# Tuning a minibinder against an XRE-family transcriptional regulator

The target is an XRE-family transcriptional regulator from Burkholderiaceae, or possibly one domain of it: MNSPANYAFGKALRSLRARRGMSQYSLANEANLDRSYISLLERGHRSPTLETMCSLAQALNVSIGEMIFVVESFLSAKK

The starting design is a 66-residue minibinder: SNIEEMAEKVIAELKELGVRFVNVARDTVNDVVEEELGGKKSEEEKEEARKELRPIVEEYIRKQNQ

Predicted starting complex, target first:
Amino acid sequence: MNSPANYAFGKALRSLRARRGMSQYSLANEANLDRSYISLLERGHRSPTLETMCSLAQALNVSIGEMIFVVESFLSAKK
Amino acid sequence: SNIEEMAEKVIAELKELGVRFVNVARDTVNDVVEEELGGKKSEEEKEEARKELRPIVEEYIRKQNQ
């Protein structure tokens, strides 16, 4: 079903999006992705490519390093 | 059973992530409905669930912003 990495990425993505007050629709449009794909990512059902992570980071106005930092925080909190 | 359980799941997610925005909370409702009822229920049944969940979750957000 969901790897720890996919779960952590989904949580990080939702967290970063929540900080910006962005809907999934707005994020998808900014990143040139489908809203349904954002939903799948946030539910941990897809593994993003590096290119996809870069597009999302740019849309969220964060560095890829900050994005990965947040992903790691959810990996270390996992029990 | 279903609505109360789904509301608890949504609120737990909102608490974990510190969500303060209604649009983010609504997306979370939609995701929980799709996860719990997707493939099992019609689009009409899923929409009814969203309509029942939305006010519960929005009230939670309003209280967090007081």
């Amino acid at each position: 079903m969901n790897s720890p990495a996919n779960y952590a990425f989904g949580k990080a993505l939702r967290s970063l999006r929540a900080r910006r007050g962005m809907s999934q629709y707005s994020l998808a449009n900014e990143a040139n992705l489908d809203r349904s794909y954002i939903s799948l990512l946030e539910r941990g059902h897809r593994s993003p490519t590096l290119e996809t992570m870069c597009s999302l980071a740019q849309a969220l106005n964060v560095s890829i390093g900050e994005m990965i930092f947040v992903v790691e925080s959810f990996l270390s909190a996992k029990k | 059973s279903n609505i109360e359980e789904m509301a608890e799941k949504v609120i737990a997610e909102l608490k974990e992530l510190g969500v303060r925005f209604v649009n983010v909370a609504r997306d979370t409702v939609n995701d929980v409905v799709e996860e719990e009822l997707g493939g099992k229920k019609s689009e009409e049944e899923k929409e009814e669930a969203r309509k029942e969940l939305r006010p519960i979750v929005e009230e939670y957000i309003r209280k967090q912003n007081q």

The site on the target is rich in positive charge. Its helices present Lys11, Arg14, Arg17 and Arg43, along with Ser15, Ala18, Gln24, Ser39 and Glu42, while loops add Gly21, Met22, Ser23 and His45. The binder meets this surface with its first two helices and the loop between them.

Every structure and binding outcome here is computed, with nothing measured in a lab. Each mutant is built from and compared with the running best, initially the starting design.

## Val24 to Ile

Binder Val24, in the second helix, rests against target Ala18 and Gly21. What happens with the slightly larger isoleucine?

Predicted affinity is much lower, and the model cannot place the binder reliably. One possible reason is that there is little spare room so close to the target's backbone.

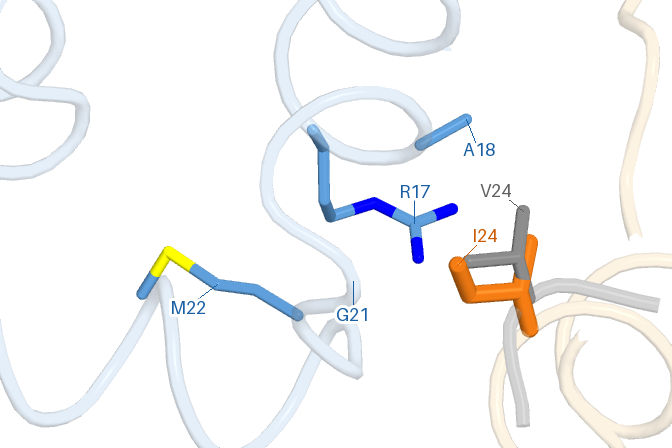
Val24 to Ile near target Ala18 and Gly21, with the old side chain in gray, the new one in orange and target residues in blue. Each close-up shows one of several predicted models, with close polar atoms joined by dashes; the description keeps to bonds found in a majority of the models.

## Glu16 to Val and Asp27 to Gln

Binder Glu16, in the first helix, forms a salt bridge with target Lys11. Asp27, in the second, pairs with target Arg17 and hydrogen-bonds to the backbone of target Gln24. How do neutral replacements fare?

The mutant is predicted to bind far worse and has no dependable pose. Removing acids that face basic residues is a plausible cause, though the two substitutions cannot be judged separately.

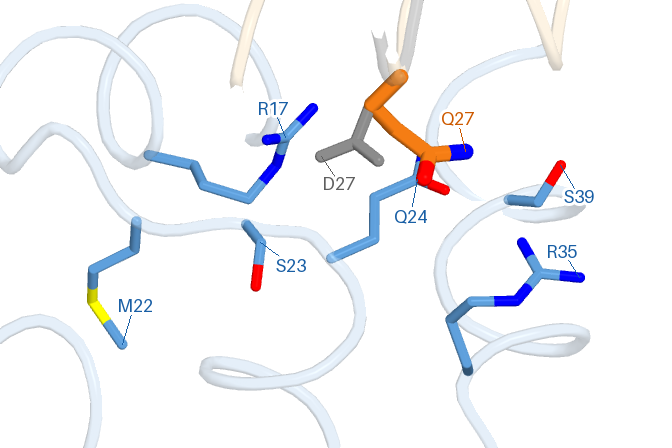
Asp27 to Gln, laid onto the earlier design's pose, near target Arg17 and Gln24.

## Phe21 to Glu and Asn23 to Glu

Phe21, in the binder's loop, lies against target Gly21, and Asn23, early in the second helix, hydrogen-bonds to that glycine's backbone. What do two glutamates do here?

Predicted affinity increases, and this mutant becomes the running best. The new side chains only graze target Gly21 and Ser23. Elsewhere, binder Leu17 trades target Phe74 for Ala18 and binder Glu35 settles against target Arg43, while binder Glu16 and Val24 lose target Lys11 and Ala18, respectively. The added negative charge may suit the basic site even without new salt bridges.

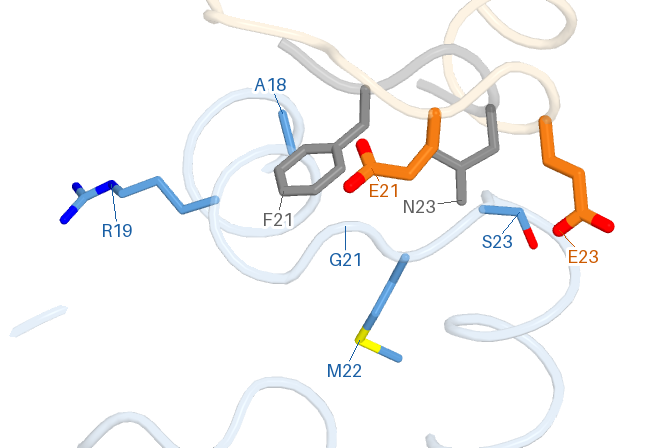
Phe21 to Glu and Asn23 to Glu near target Arg19, Gly21 and Ser23.

## Glu35 to Ser

Farther along the binder's second helix, Glu35 forms a salt bridge with target Arg43 and a hydrogen bond with target His45. Can serine stand in?

The substitution is expected to reduce affinity sharply. Serine merely brushes Arg43, and both polar interactions vanish, probably because it has neither the charge nor the reach.

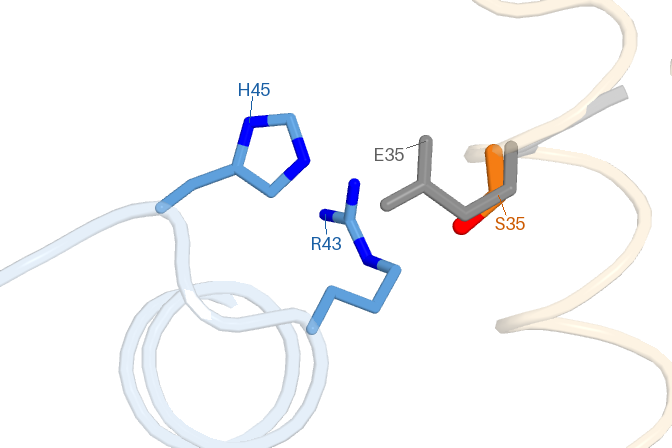
Glu35 to Ser beside target Arg43 and His45.

## Leu17 to Ile and Glu23 to Tyr

Leu17, in the binder's first helix, nestles against target Arg14, Ser15 and Ala18, while binder Glu23 skims target Ser23. What comes of changing both?

This pair comes out far behind in the prediction. Isoleucine keeps Arg14 but exchanges Ser15 and Ala18 for target Phe74, and tyrosine finds no lasting partner. Binder Glu16 and Val24 regain their original contacts, while binder Glu35 loses its packing against target Arg43. Altered branching at position 17, lost charge at 23, or both could be responsible.

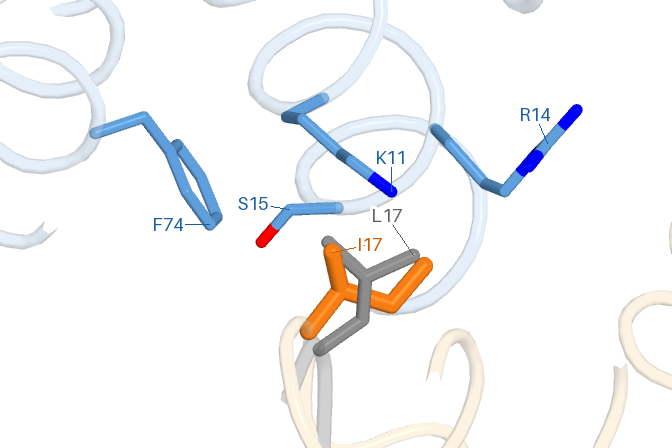
Leu17 to Ile, with the old binder laid onto the new pose, near target Arg14, Ser15 and Phe74.

## Asp27 to Glu and Glu35 to Asp

Binder Asp27 holds target Arg17 and Gln24, and binder Glu35 holds target Arg43 and His45. What if the two acids trade lengths?

Predicted affinity decreases steeply, and no trustworthy complex emerges. Net charge is unchanged, which suggests that carboxylate placement matters at one or both positions.

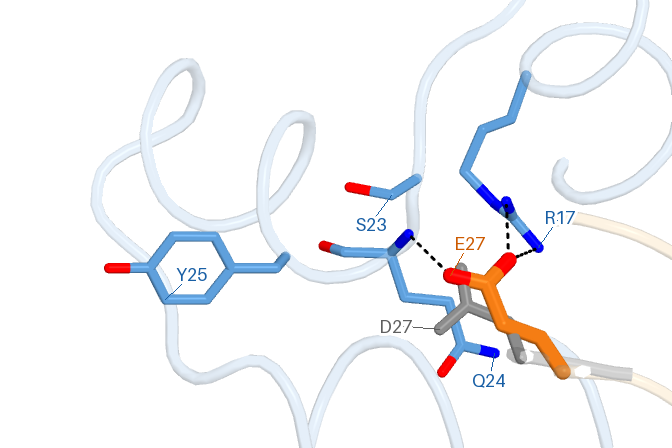
Asp27 to Glu near target Arg17 and Gln24.

## Arg26 to Phe and Thr28 to Val

Neither Arg26 nor Thr28, both in the binder's second helix, touches the target consistently. Does making them hydrophobic matter?

The mutant is predicted to bind better and takes over as the running best. Neither new residue gains a stable contact, so the contacts do not explain the result. Shedding a positive charge near a basic target might help, as might better packing within the binder.

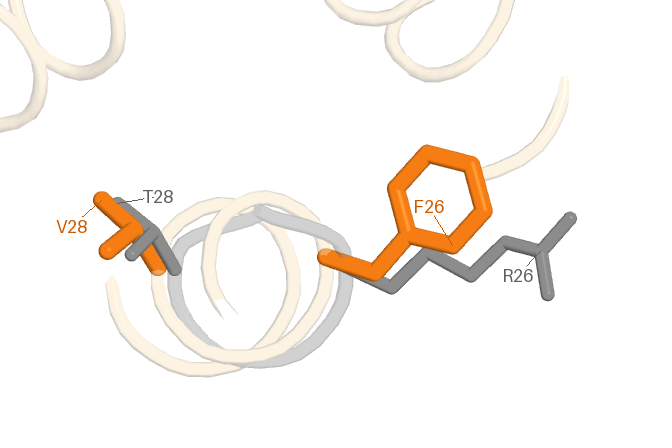
Arg26 to Phe and Thr28 to Val, with no target residue close enough to be drawn.

## Asp31 to Glu and Glu35 to Trp

Asp31, in the binder's second helix, forms salt bridges with target Arg14 and Arg43 and hydrogen bonds with target Gln24 and Ser39. Binder Glu35 engages target Arg43 and His45. How are larger side chains received?

Predicted affinity is far lower, and the binder's placement becomes uncertain. A longer acid may overshoot its partners, and tryptophan puts uncharged bulk where a salt bridge was. Either could account for the loss.

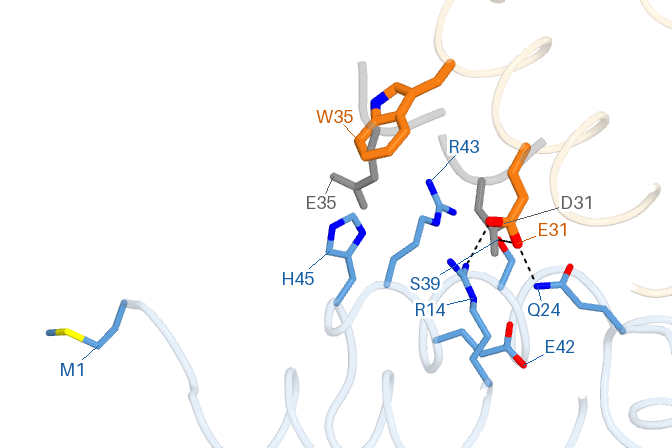
Asp31 to Glu and Glu35 to Trp among target Arg14, Gln24, Ser39, Arg43 and His45.

## Asp31 to Gln and Glu35 to Gln

Both binder acids pair with target arginines, but Asp31 also sits near the like charge of target Glu42. What is the balance when both become neutral amides?

The prediction puts this mutant well behind, without a credible pose. Glutamine can hydrogen-bond but cannot form a salt bridge, so the lost attraction probably outweighs any relief from repulsion.

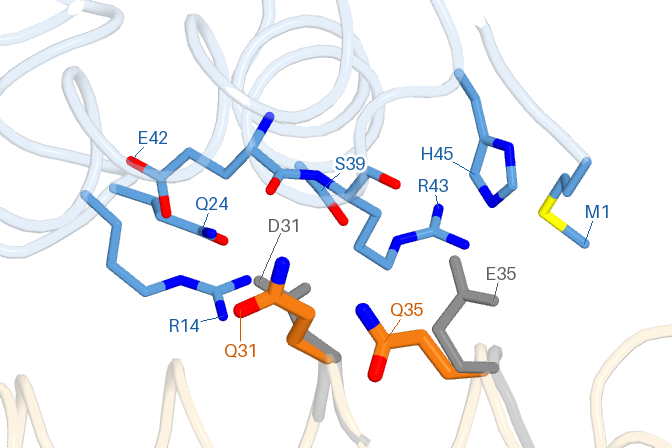
Asp31 to Gln and Glu35 to Gln, laid onto the earlier design's pose, near target Arg14, Glu42, Arg43 and His45.

## Glu23 to Gly and Val28 to Thr

Binder Glu23 has only a glancing contact with target Ser23, and binder Val28 has no regular partner on the target. What follows from glycine and threonine here?

Together they are expected to reduce affinity greatly. Neither new residue touches the target steadily, so the contacts offer little explanation. Glycine removes a negative charge and tends to loosen helices, while threonine adds polarity where it may be unwelcome.

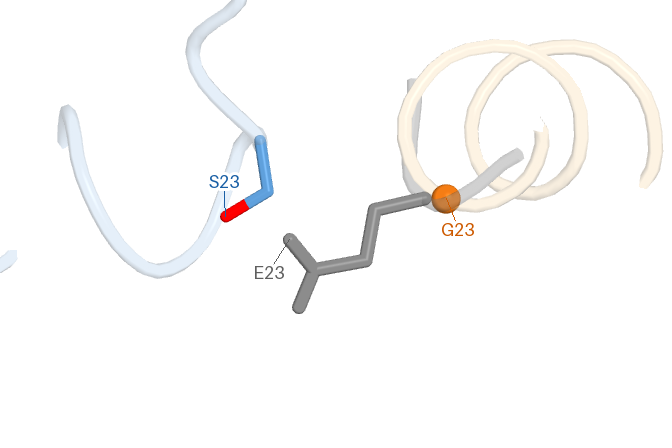
Glu23 to Gly near target Ser23.

## Val24 to Ile and Glu35 to Asp

Binder Val24 now leans only on target Gly21, while binder Glu35 still reaches target Arg43 and His45. How do two conservative substitutions compare?

The mutant is predicted to bind worse. Yet aspartate keeps the salt bridge and hydrogen bond, isoleucine adds target Met22, and binder Glu23 gains a hydrogen bond to target Ser23. These contacts give no clear reason for the decline.

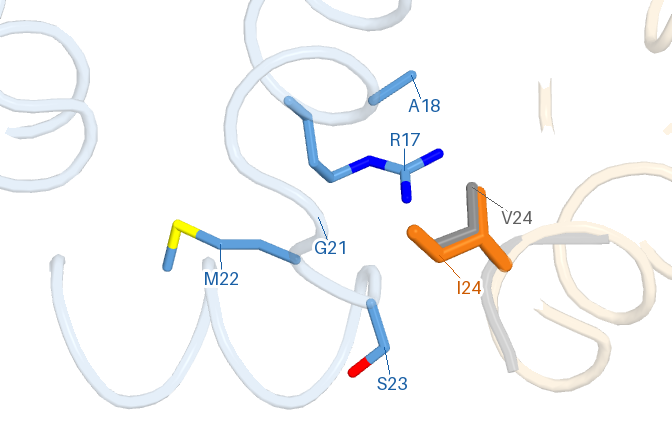
Val24 to Ile near target Gly21, Met22 and Ser23.

## Val24 to Ile with Glu35 unchanged

What does isoleucine do by itself in this running best, replacing the valine that sits against target Gly21?

Predicted affinity is lower here too. Isoleucine again touches target Gly21 and Met22, and binder Glu23 again bonds to target Ser23. This substitution alone is enough to set the design back, perhaps because its bulk makes for an awkward fit despite the added contacts.

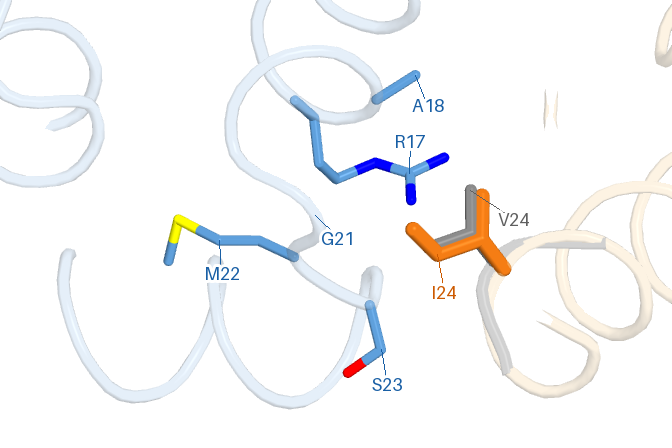
Val24 to Ile alone, beside target Gly21, Met22 and Ser23.

## Val32 to Glu

Val32 follows Asp31 in the binder's second helix and makes no sustained contact with the target. What does an acid do there?

It is expected to enhance affinity, and the mutant becomes the running best. Glu32 has no steady target partner either, but binder Val28 and Asp31 now press against target Arg14. Longer-range attraction to the basic surface and a snugger fit around that arginine are both plausible reasons.

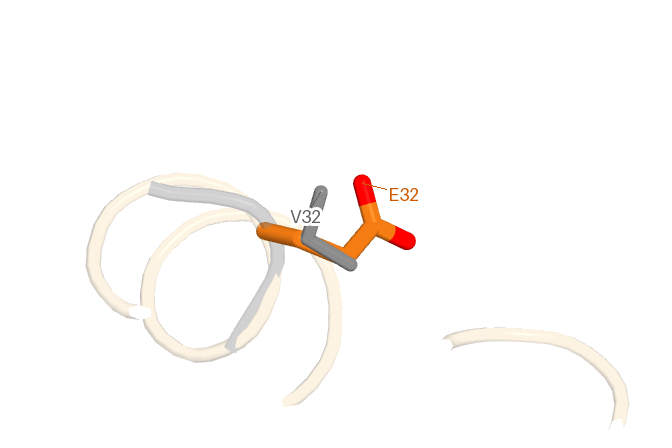
Val32 to Glu, with no target residue near enough to be drawn.

## Glu35 to Asp

Binder Glu35 retains its salt bridge to target Arg43 and hydrogen bond to target His45. What happens when shortening it is the only change?

Predicted affinity decreases markedly, and the model settles on no convincing pose. Shorter reach may be the cause, but aspartate keeps both interactions in the earlier pairing with Val24 to Ile, so its cost seems to depend on the surrounding sequence.

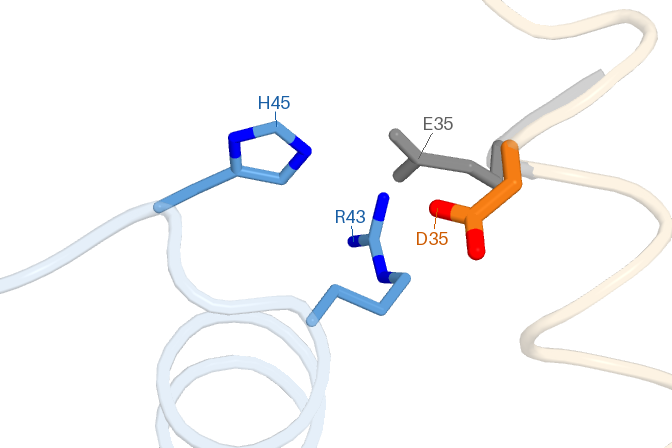
Glu35 to Asp, laid onto the earlier design's pose, near target Arg43 and His45.

## Val24 to Ile and Asp27 to Glu

These binder residues lie a helical turn apart, Val24 against target Gly21 and Asp27 against target Arg17 and Gln24. How does an extra carbon on each fare?

The mutant comes out far behind in the prediction, with its pose unresolved. Either larger side chain might push this part of the helix away from the target.

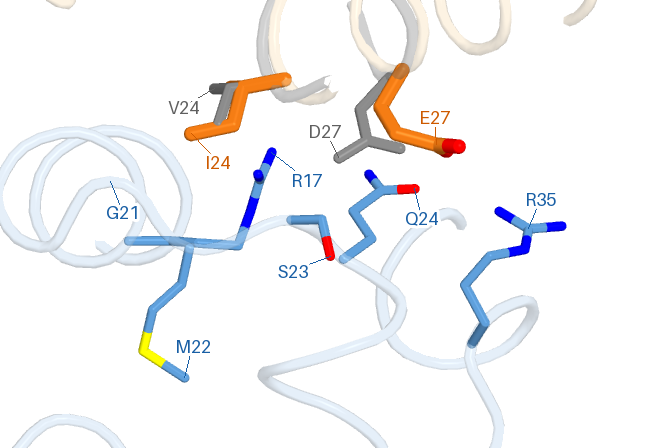
Val24 to Ile and Asp27 to Glu, laid onto the earlier design's pose, near target Arg17, Gly21 and Gln24.

## Asp27 to Glu and Glu35 to Asp alongside Glu32

Binder Asp27 and Glu35 still pair with target Arg17 and Arg43, respectively. What does swapping them do now that the binder carries Phe26, Val28 and Glu32?

Predicted affinity is again much lower, with no reliable arrangement of the complex. The intervening substitutions apparently do not compensate for moving these carboxylates.

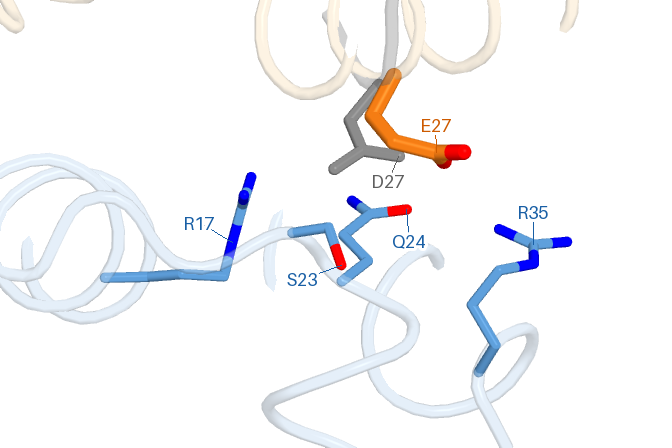
Asp27 to Glu, laid onto the earlier design's pose, beside target Arg17 and Gln24.

## Val28 to Thr

Binder Val28 now rests on target Arg14. What is the effect of restoring the original threonine alone?

The mutant is predicted to bind much worse and cannot be positioned with confidence. Threonine has nearly valine's shape but replaces a methyl with a hydroxyl, so nonpolar character appears to matter here. This supports a role for position 28 in the earlier paired changes, without settling the contributions of their other substitutions.

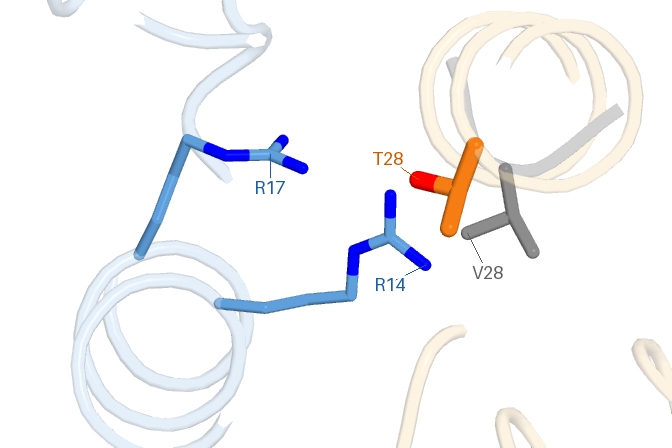
Val28 to Thr, laid onto the earlier design's pose, near target Arg14 and Arg17.

## Asp27 to Glu

Binder Asp27 links the charge of target Arg17 with the backbone of target Gln24. Can glutamate do the same job when nothing else changes?

Predicted affinity decreases by a wide margin, and the pose is left in doubt. Aspartate probably has the length to satisfy both partners at once, consistent with the losses in every mutant carrying glutamate or glutamine here.

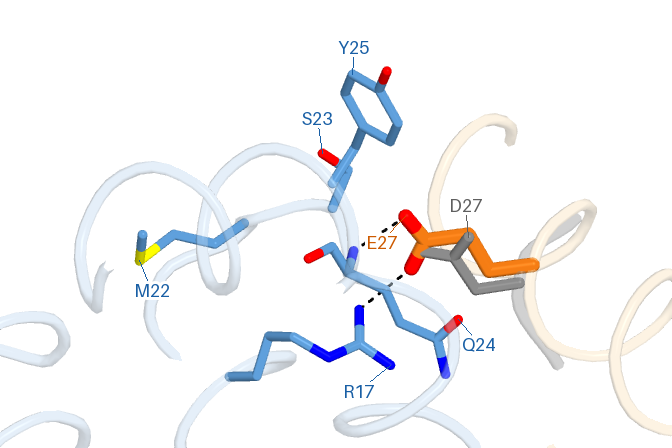
Asp27 to Glu alone, near target Arg17, Ser23 and Gln24.

## The resulting design

The overall best carries Phe21 to Glu, Asn23 to Glu, Arg26 to Phe, Thr28 to Val and Val32 to Glu. Its predicted affinity is far higher than the starting design's, and its interface is modelled with confidence.

Its sequence is: SNIEEMAEKVIAELKELGVREVEVAFDVVNDEVEEELGGKKSEEEKEEARKELRPIVEEYIRKQNQ

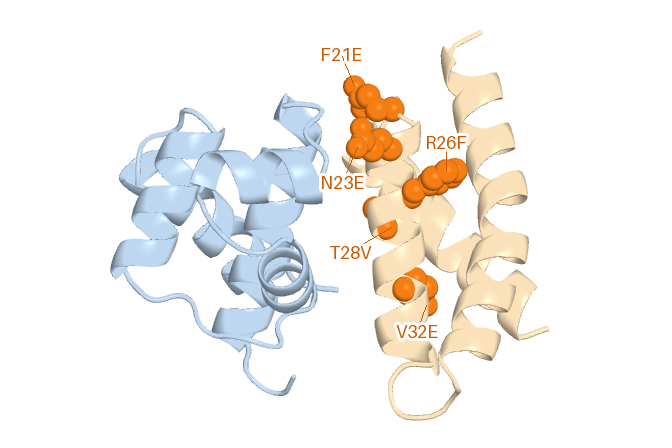
The whole final complex, with the target in pale blue, the binder in pale orange and side chains that differ from the start as orange spheres.

## What this target wants from a binder

The predictions favor a row of acids along the binder's second helix: Asp27 for target Arg17 and Gln24, Asp31 for target Arg14, Gln24 and Ser39, and Glu35 for target Arg43 and His45. Single substitutions support the choices at 27 and 35, whereas 31 is only changed together with 35. On the first helix, Glu13 pairs with target Lys11 and Arg14, though no mutant tests it.

Beside these acids, the predictions favor modest nonpolar side chains: Val24 against target Gly21, Val28 against target Arg14 and, less certainly, Leu17 against target Arg14, Ser15 and Ala18. They also favor a more negative surface around the interface, including positions with little direct contact, such as binder Glu32.

The changes to avoid, by these predictions, are neutralizing or resizing the central acids, enlarging binder Val24 to isoleucine and making binder Val28 polar. The target appears to reward negative charge broadly at the edges, while demanding precise side-chain length and shape where the proteins meet.